Engineer: The target is lactoylglutathione lyase from Eubacteriales, with this sequence: MKFCWTTIHVKSLEESIRFYHNIIGLGIVSQFEAGPHMKIAMLGEPGNALIELIEQNGISQESKGISIGFEVPSIEEAMAMVKQNQIEIKSGPFSPAPSTTFFFVEDPNGLEVQIVQHG

The starting design is a 93-residue minibinder: GSAARIAALNRERERYAAEIYRIARILDENPNLSDDERKALIQQLKDANSAYMDAYLALGELGANEPVREEAEQIITIVSNELRQYYLRLAAQ

Backbone model:
Amino acid sequence: MKFCWTTIHVKSLEESIRFYHNIIGLGIVSQFEAGPHMKIAMLGEPGNALIELIEQNGISQESKGISIGFEVPSIEEAMAMVKQNQIEIKSGPFSPAPSTTFFFVEDPNGLEVQIVQHG
Amino acid sequence: GSAARIAALNRERERYAAEIYRIARILDENPNLSDDERKALIQQLKDANSAYMDAYLALGELGANEPVREEAEQIITIVSNELRQYYLRLAAQ
């Protein structure tokens, strides 16, 4: 089996692309729609597991008990970047070991996102 | 009245659900479709999805779409699966 993608049901595709592409830095692999009620973007790198964002009008789907992690080279720069983009640091930074530091934010849909530095 | 409108919307919903199932089956069972044939079916799928969701949302405004919510979730999954396969293949070219 190969892990291919995770689907996030989003309130606004534009707002979630701003978060995952413009702020987090994932590439846009593909973006398309099926009329006015369904808009989809596939984010990440071709050949790796992707994040699929689906905006579907009229159906509310919540994701609970899920956290998505992104590794960064500098936790200090990442904290400054999220603050500059007016994203609240929900908790952290935490360092359970000398080589690991992380903090948490929420995406525009209330999904937990962990930003982590290893090493 | 509202009952007649709900019945008409349910008929539209059923029509386009059947169309979506038909198109998805053709796409899945025919890997050797030409690019033009596949593109046309993808466009038909998008159009059918738009019409399905118009009916589903209109039923929702009348308080009458909960009985078919599971179908609507299945339609979303089917349509997104077919579109994902098509557009990721195009992006890889």

How does it sit?

Analyst: Its second and third helices lie against the target's strands and loops. On helix 2, K46 and N49 meet target A34, while M53, D54 and L57 surround target H37. On helix 3, I76, V79, L83, Y87 and L88 cover a largely nonpolar surface including target F32, M38 and M42, and R84 forms a salt bridge with target E52. All structures and binding effects discussed here are computed, not measured.

Engineer: What do the binder swaps E73->H + R84->W on helix 3 do?

Analyst: Predicted affinity falls sharply, and the design has no reliable placement. E73 only grazes the target, but R84 lies against target W5 and M42 while pairing with E52. Tryptophan cannot supply that positive charge, a plausible cause, though the swaps are not separated.

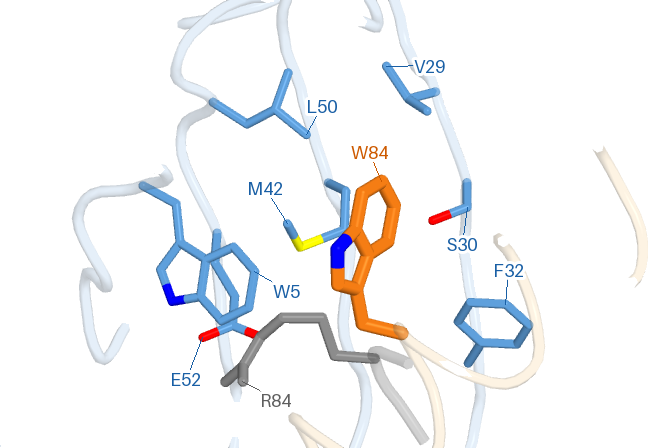
R84->W near target W5, M42 and E52, with the old side chain gray, the new one orange and target residues blue. Only one of the repeated predictions is pictured each time, with dashes for its possible hydrogen bonds; only those that persist from model to model count as bonds in the text.

Engineer: And V79->W + R84->I?

Analyst: This design is predicted to bind far more weakly, with its position uncertain. Isoleucine cannot form the salt bridge either, and tryptophan may crowd the spot where the small V79 meets target M38.

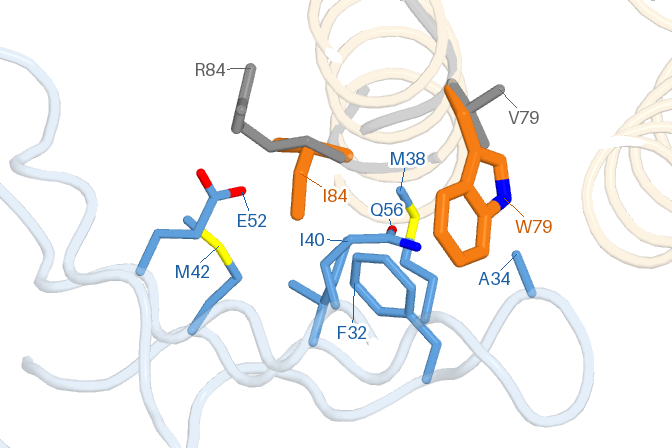
V79->W + R84->I laid onto the earlier pose, near target M38, M42 and E52.

Engineer: What about S50->H + S80->M, one on each contacting helix?

Analyst: Predicted affinity decreases. Both serines hardly reach the target, whereas H50 meets target P36 and M80 meets target M38, I40 and I54. Binder L88 trades target L50 for W5, however, and binder R84 leaves target M42. Filling space may disturb neighboring packing.

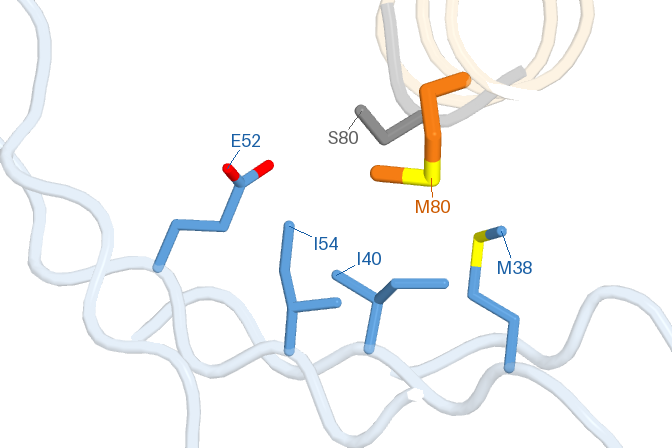
S80->M beside target M38, I40 and I54.

Engineer: How does D54->A + E73->D fare?

Analyst: It is predicted to be strongly deleterious, and no dependable pose emerges. Alanine cannot make D54's hydrogen bond to target H37, which probably matters more than shortening the peripheral E73.

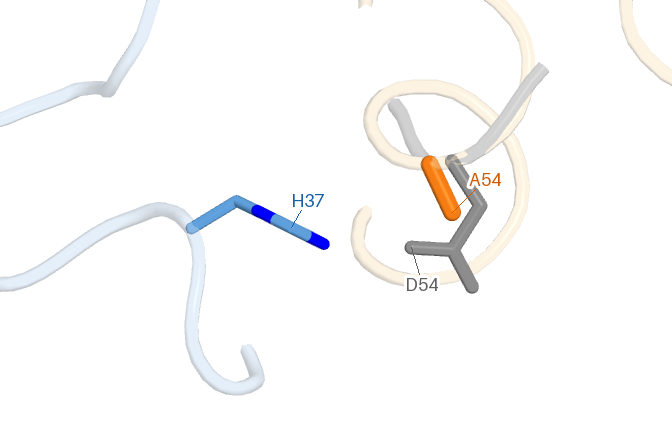
D54->A beside target H37.

Engineer: What happens with Y56->W + L88->W?

Analyst: The design is predicted to bind worse. On helix 2, W56 keeps target I59 and adds G58; on helix 3, W88 retains leucine's partners, target M42 and L50. Further contacts appear elsewhere, so the packing does not explain the decline.

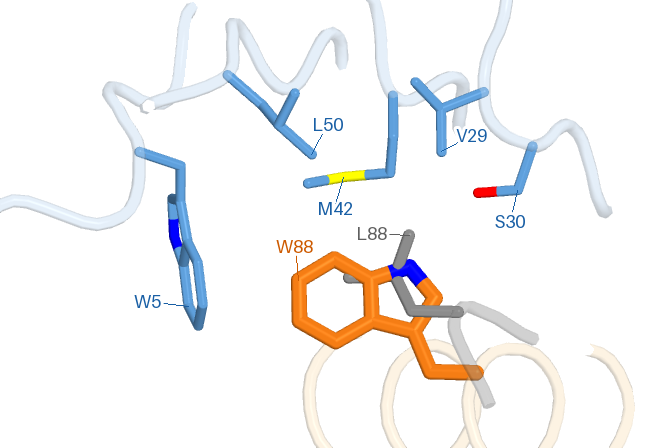
L88->W near target W5, M42 and L50.

Engineer: And K46->F + L83->W?

Analyst: Predicted affinity drops steeply, leaving no trustworthy arrangement. Both original residues rest against target A34, and L83 also meets target F32. Large rings may not fit so close to that strand.

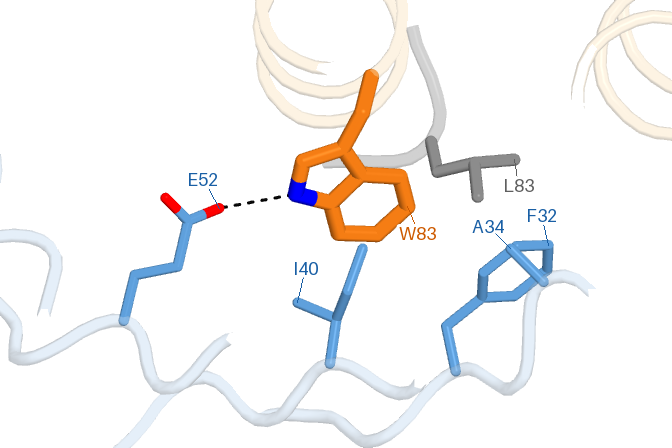
L83->W near target F32 and A34.

Engineer: What of D54->T + S80->F?

Analyst: That pair is predicted to be deleterious, with the docking unresolved. Threonine alters the partner of target H37, while phenylalanine may be too bulky where serine skims target M38, I40 and I54.

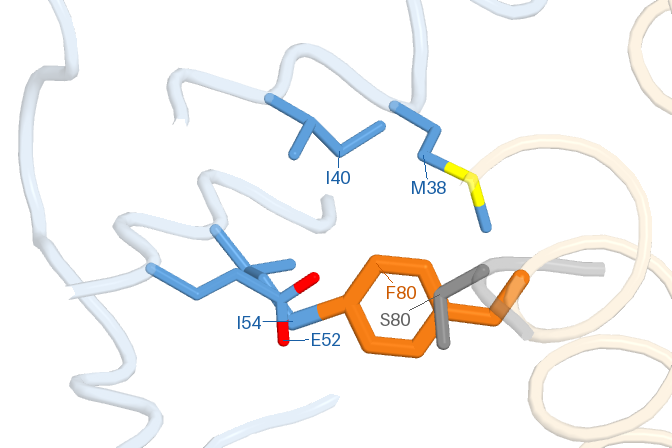
S80->F among target M38, I40 and I54.

Engineer: How about S50->N + E73->F?

Analyst: It is predicted to bind more weakly. Both positions engage more than before: N50 hydrogen-bonds to target H37, and F73 lies against target I59 and Q61. But binder N49 loses its hydrogen bond to the target A34 backbone, and binder L57 and L83 lose some packing, which may outweigh the gains.

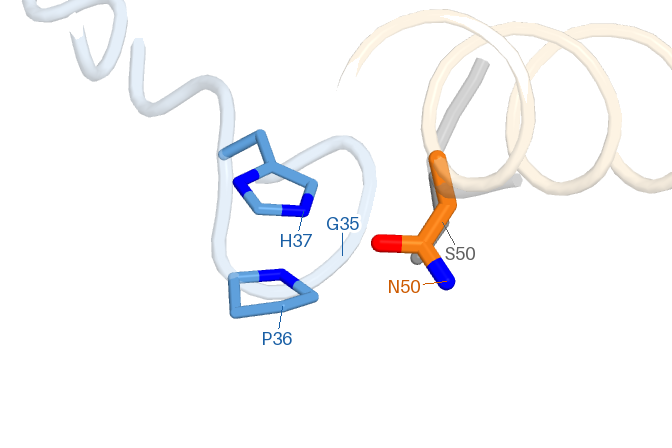
S50->N beside target G35, P36 and H37.

Engineer: What does L57->Y + I76->D give?

Analyst: A large fall in predicted affinity, without a credible pose. I76 nestles against target M38, Q56 and I59, where burying a charge is likely costly. Tyrosine may also crowd L57's place by target H37 and G58.

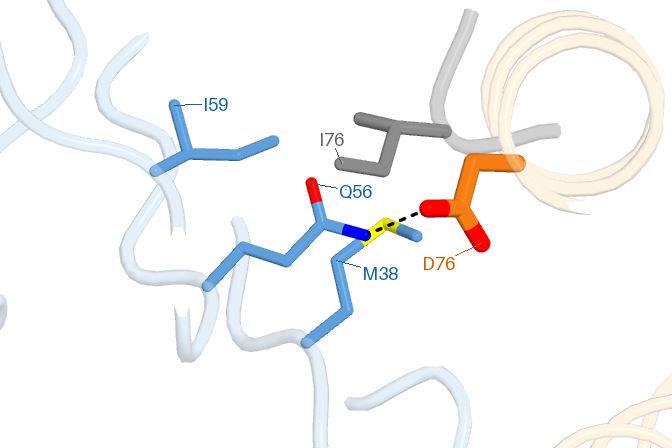
I76->D near target M38, Q56 and I59.

Engineer: And I76->V + R89->K, both on helix 3?

Analyst: Predicted affinity rises, and this becomes the parent sequence. V76 keeps target M38 and Q56 but releases I59, while binder M53 now reaches target Q56. Position 89 has no lasting contact either way. The smaller nonpolar side chain may let the helices settle better, though neither swap is tested alone.

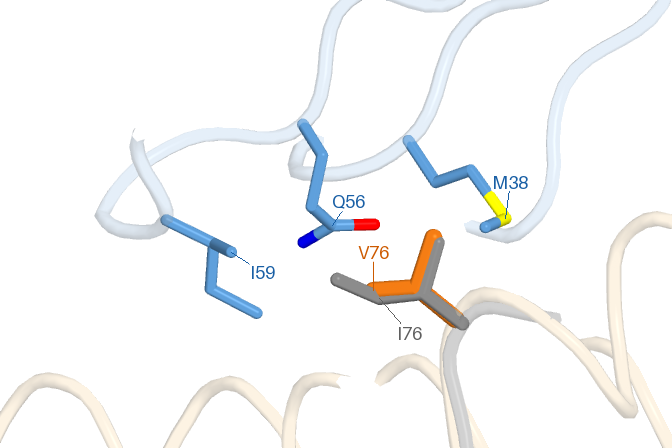
I76->V near target M38, Q56 and I59.

Engineer: From that parent sequence, what does L57->N + R84->L do?

Analyst: The design is predicted to bind much worse and cannot be placed reliably. Leucine cannot pair with target E52 as arginine does, and asparagine puts a polar group where L57 covers target H37.

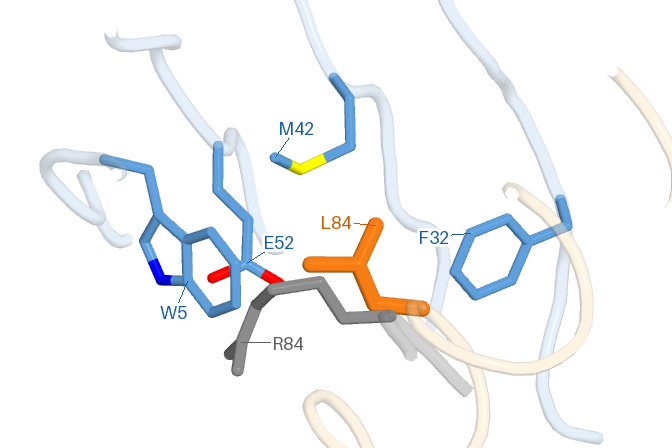
R84->L near target W5, M42 and E52.

Engineer: What about A40->S + M53->W on helix 2?

Analyst: It is predicted to bind more tightly, so both swaps join the parent sequence. W53 keeps methionine's contacts with target H37 and Q56 and extends to I59, although binder V76 loses target M38. Position 40 makes no stable contact, so the broad ring spanning these loops is the likelier contributor.

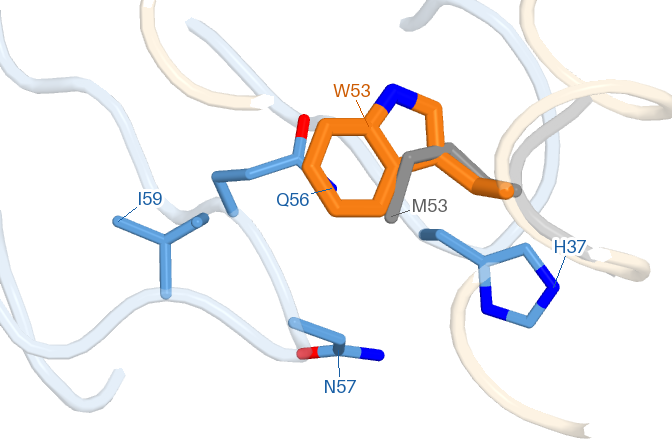
M53->W among target H37, Q56 and I59.

Engineer: And W53->N + R69->T?

Analyst: Predicted affinity decreases greatly. The binder shifts, with N53 meeting target G35 and P36 instead of tryptophan's partners. On helix 3, T69 lacks arginine's hydrogen bond to the target S60 backbone, and binder D54 loses its bond to target H37. The larger side chains may hold the helices in register.

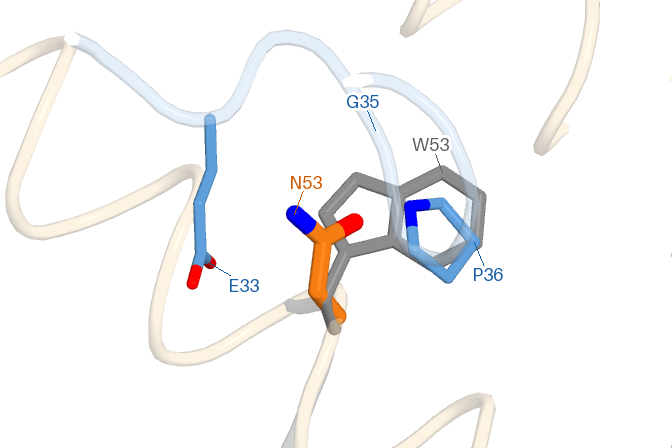
W53->N near target G35 and P36, with the old binder laid onto the new pose.

Engineer: How does K46->L + Y87->F compare?

Analyst: It is predicted to be highly deleterious. L46 still touches target A34 and F87 still touches target F32; only binder N49's packing against A34 disappears. The lysine charge or tyrosine hydroxyl may matter, but the contacts do not account for so large an effect.

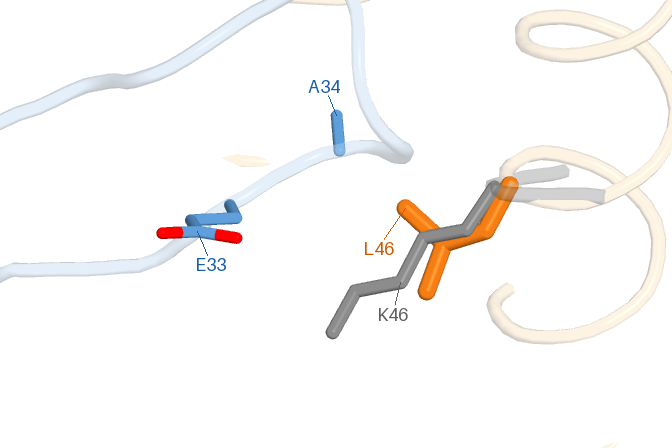
K46->L beside target E33 and A34.

Engineer: What about W53->M + V76->I, restoring the starting residues there?

Analyst: Predicted affinity falls a long way. I76 regains target M38 and I59, but M53 reaches only target H37. Since binder S40 and K89 remain, positions 53 and 76 together appear to carry the earlier gains.

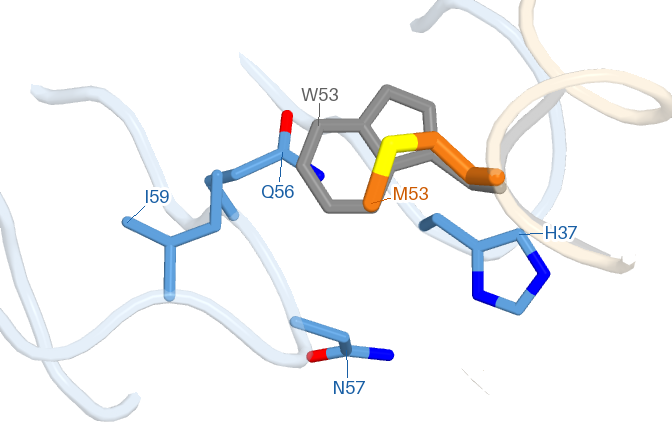
W53->M near target H37, Q56 and I59.

Engineer: And W53->A + D54->T?

Analyst: This design is predicted to bind far worse. T54 preserves the hydrogen bond to target H37, but A53 cannot reach target Q56 or I59, and binder R69 lets go of target S60. The missing ring seems the likelier cause.

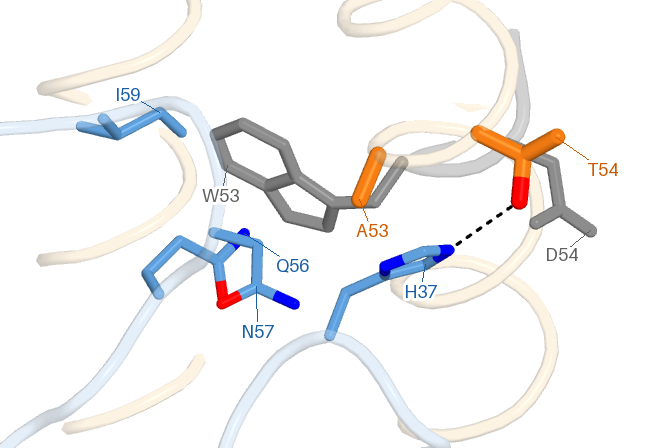
W53->A + D54->T near target H37, Q56 and I59.

Engineer: What follows from D54->Y + Y56->M?

Analyst: Predicted affinity decreases sharply, with no clear binding mode. Tyrosine is probably too long to reproduce D54's hydrogen bond to target H37. Y56 only brushes target G58 and I59, though its replacement could contribute.

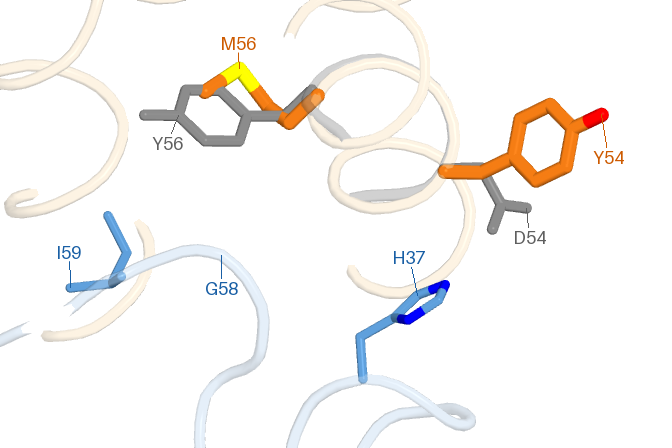
D54->Y + Y56->M laid onto the earlier pose, near target H37, G58 and I59.

Engineer: Which design is best overall?

Analyst: The one carrying A40->S + M53->W + I76->V + R89->K. It is predicted to bind far better than the start, with a confidently modelled interface: GSAARIAALNRERERYAAEIYRIARILDENPNLSDDERKSLIQQLKDANSAYWDAYLALGELGANEPVREEAEQIVTIVSNELRQYYLKLAAQ

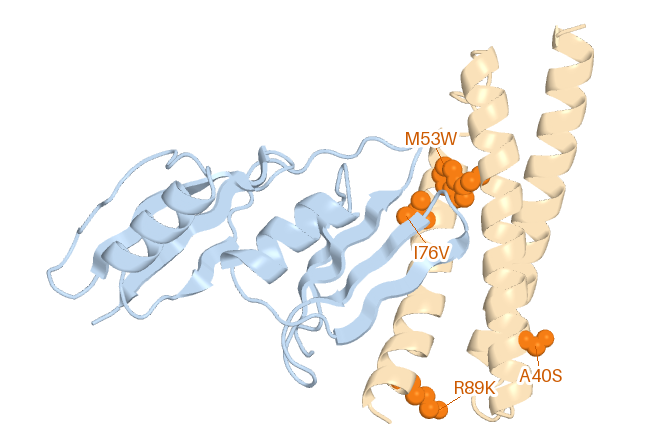
The final complex, with the target pale blue, the binder pale orange and side chains that differ from the start as orange spheres.

Engineer: So what does this target want from a binder?

Analyst: The predictions favor a broad aromatic at binder position 53, spanning target H37, Q56 and I59, together with a compact nonpolar valine at 76. They favor keeping the binder's polar anchors: R84 with target E52, D54 with target H37, and N49 and R69 with the target backbone at A34 and S60. Binder V79, L83, Y87 and L88 supply nonpolar cover over target F32, M38, M42 and L50, while binder K46 and L57 rest on target A34 and H37.

They disfavor designs that remove the charge at binder position 84, shrink 53, put a charge at 76, or add bulk at 50, 79, 80, 83 or 88. These lessons are inferred from paired swaps, and extra contact alone does not reliably raise predicted affinity.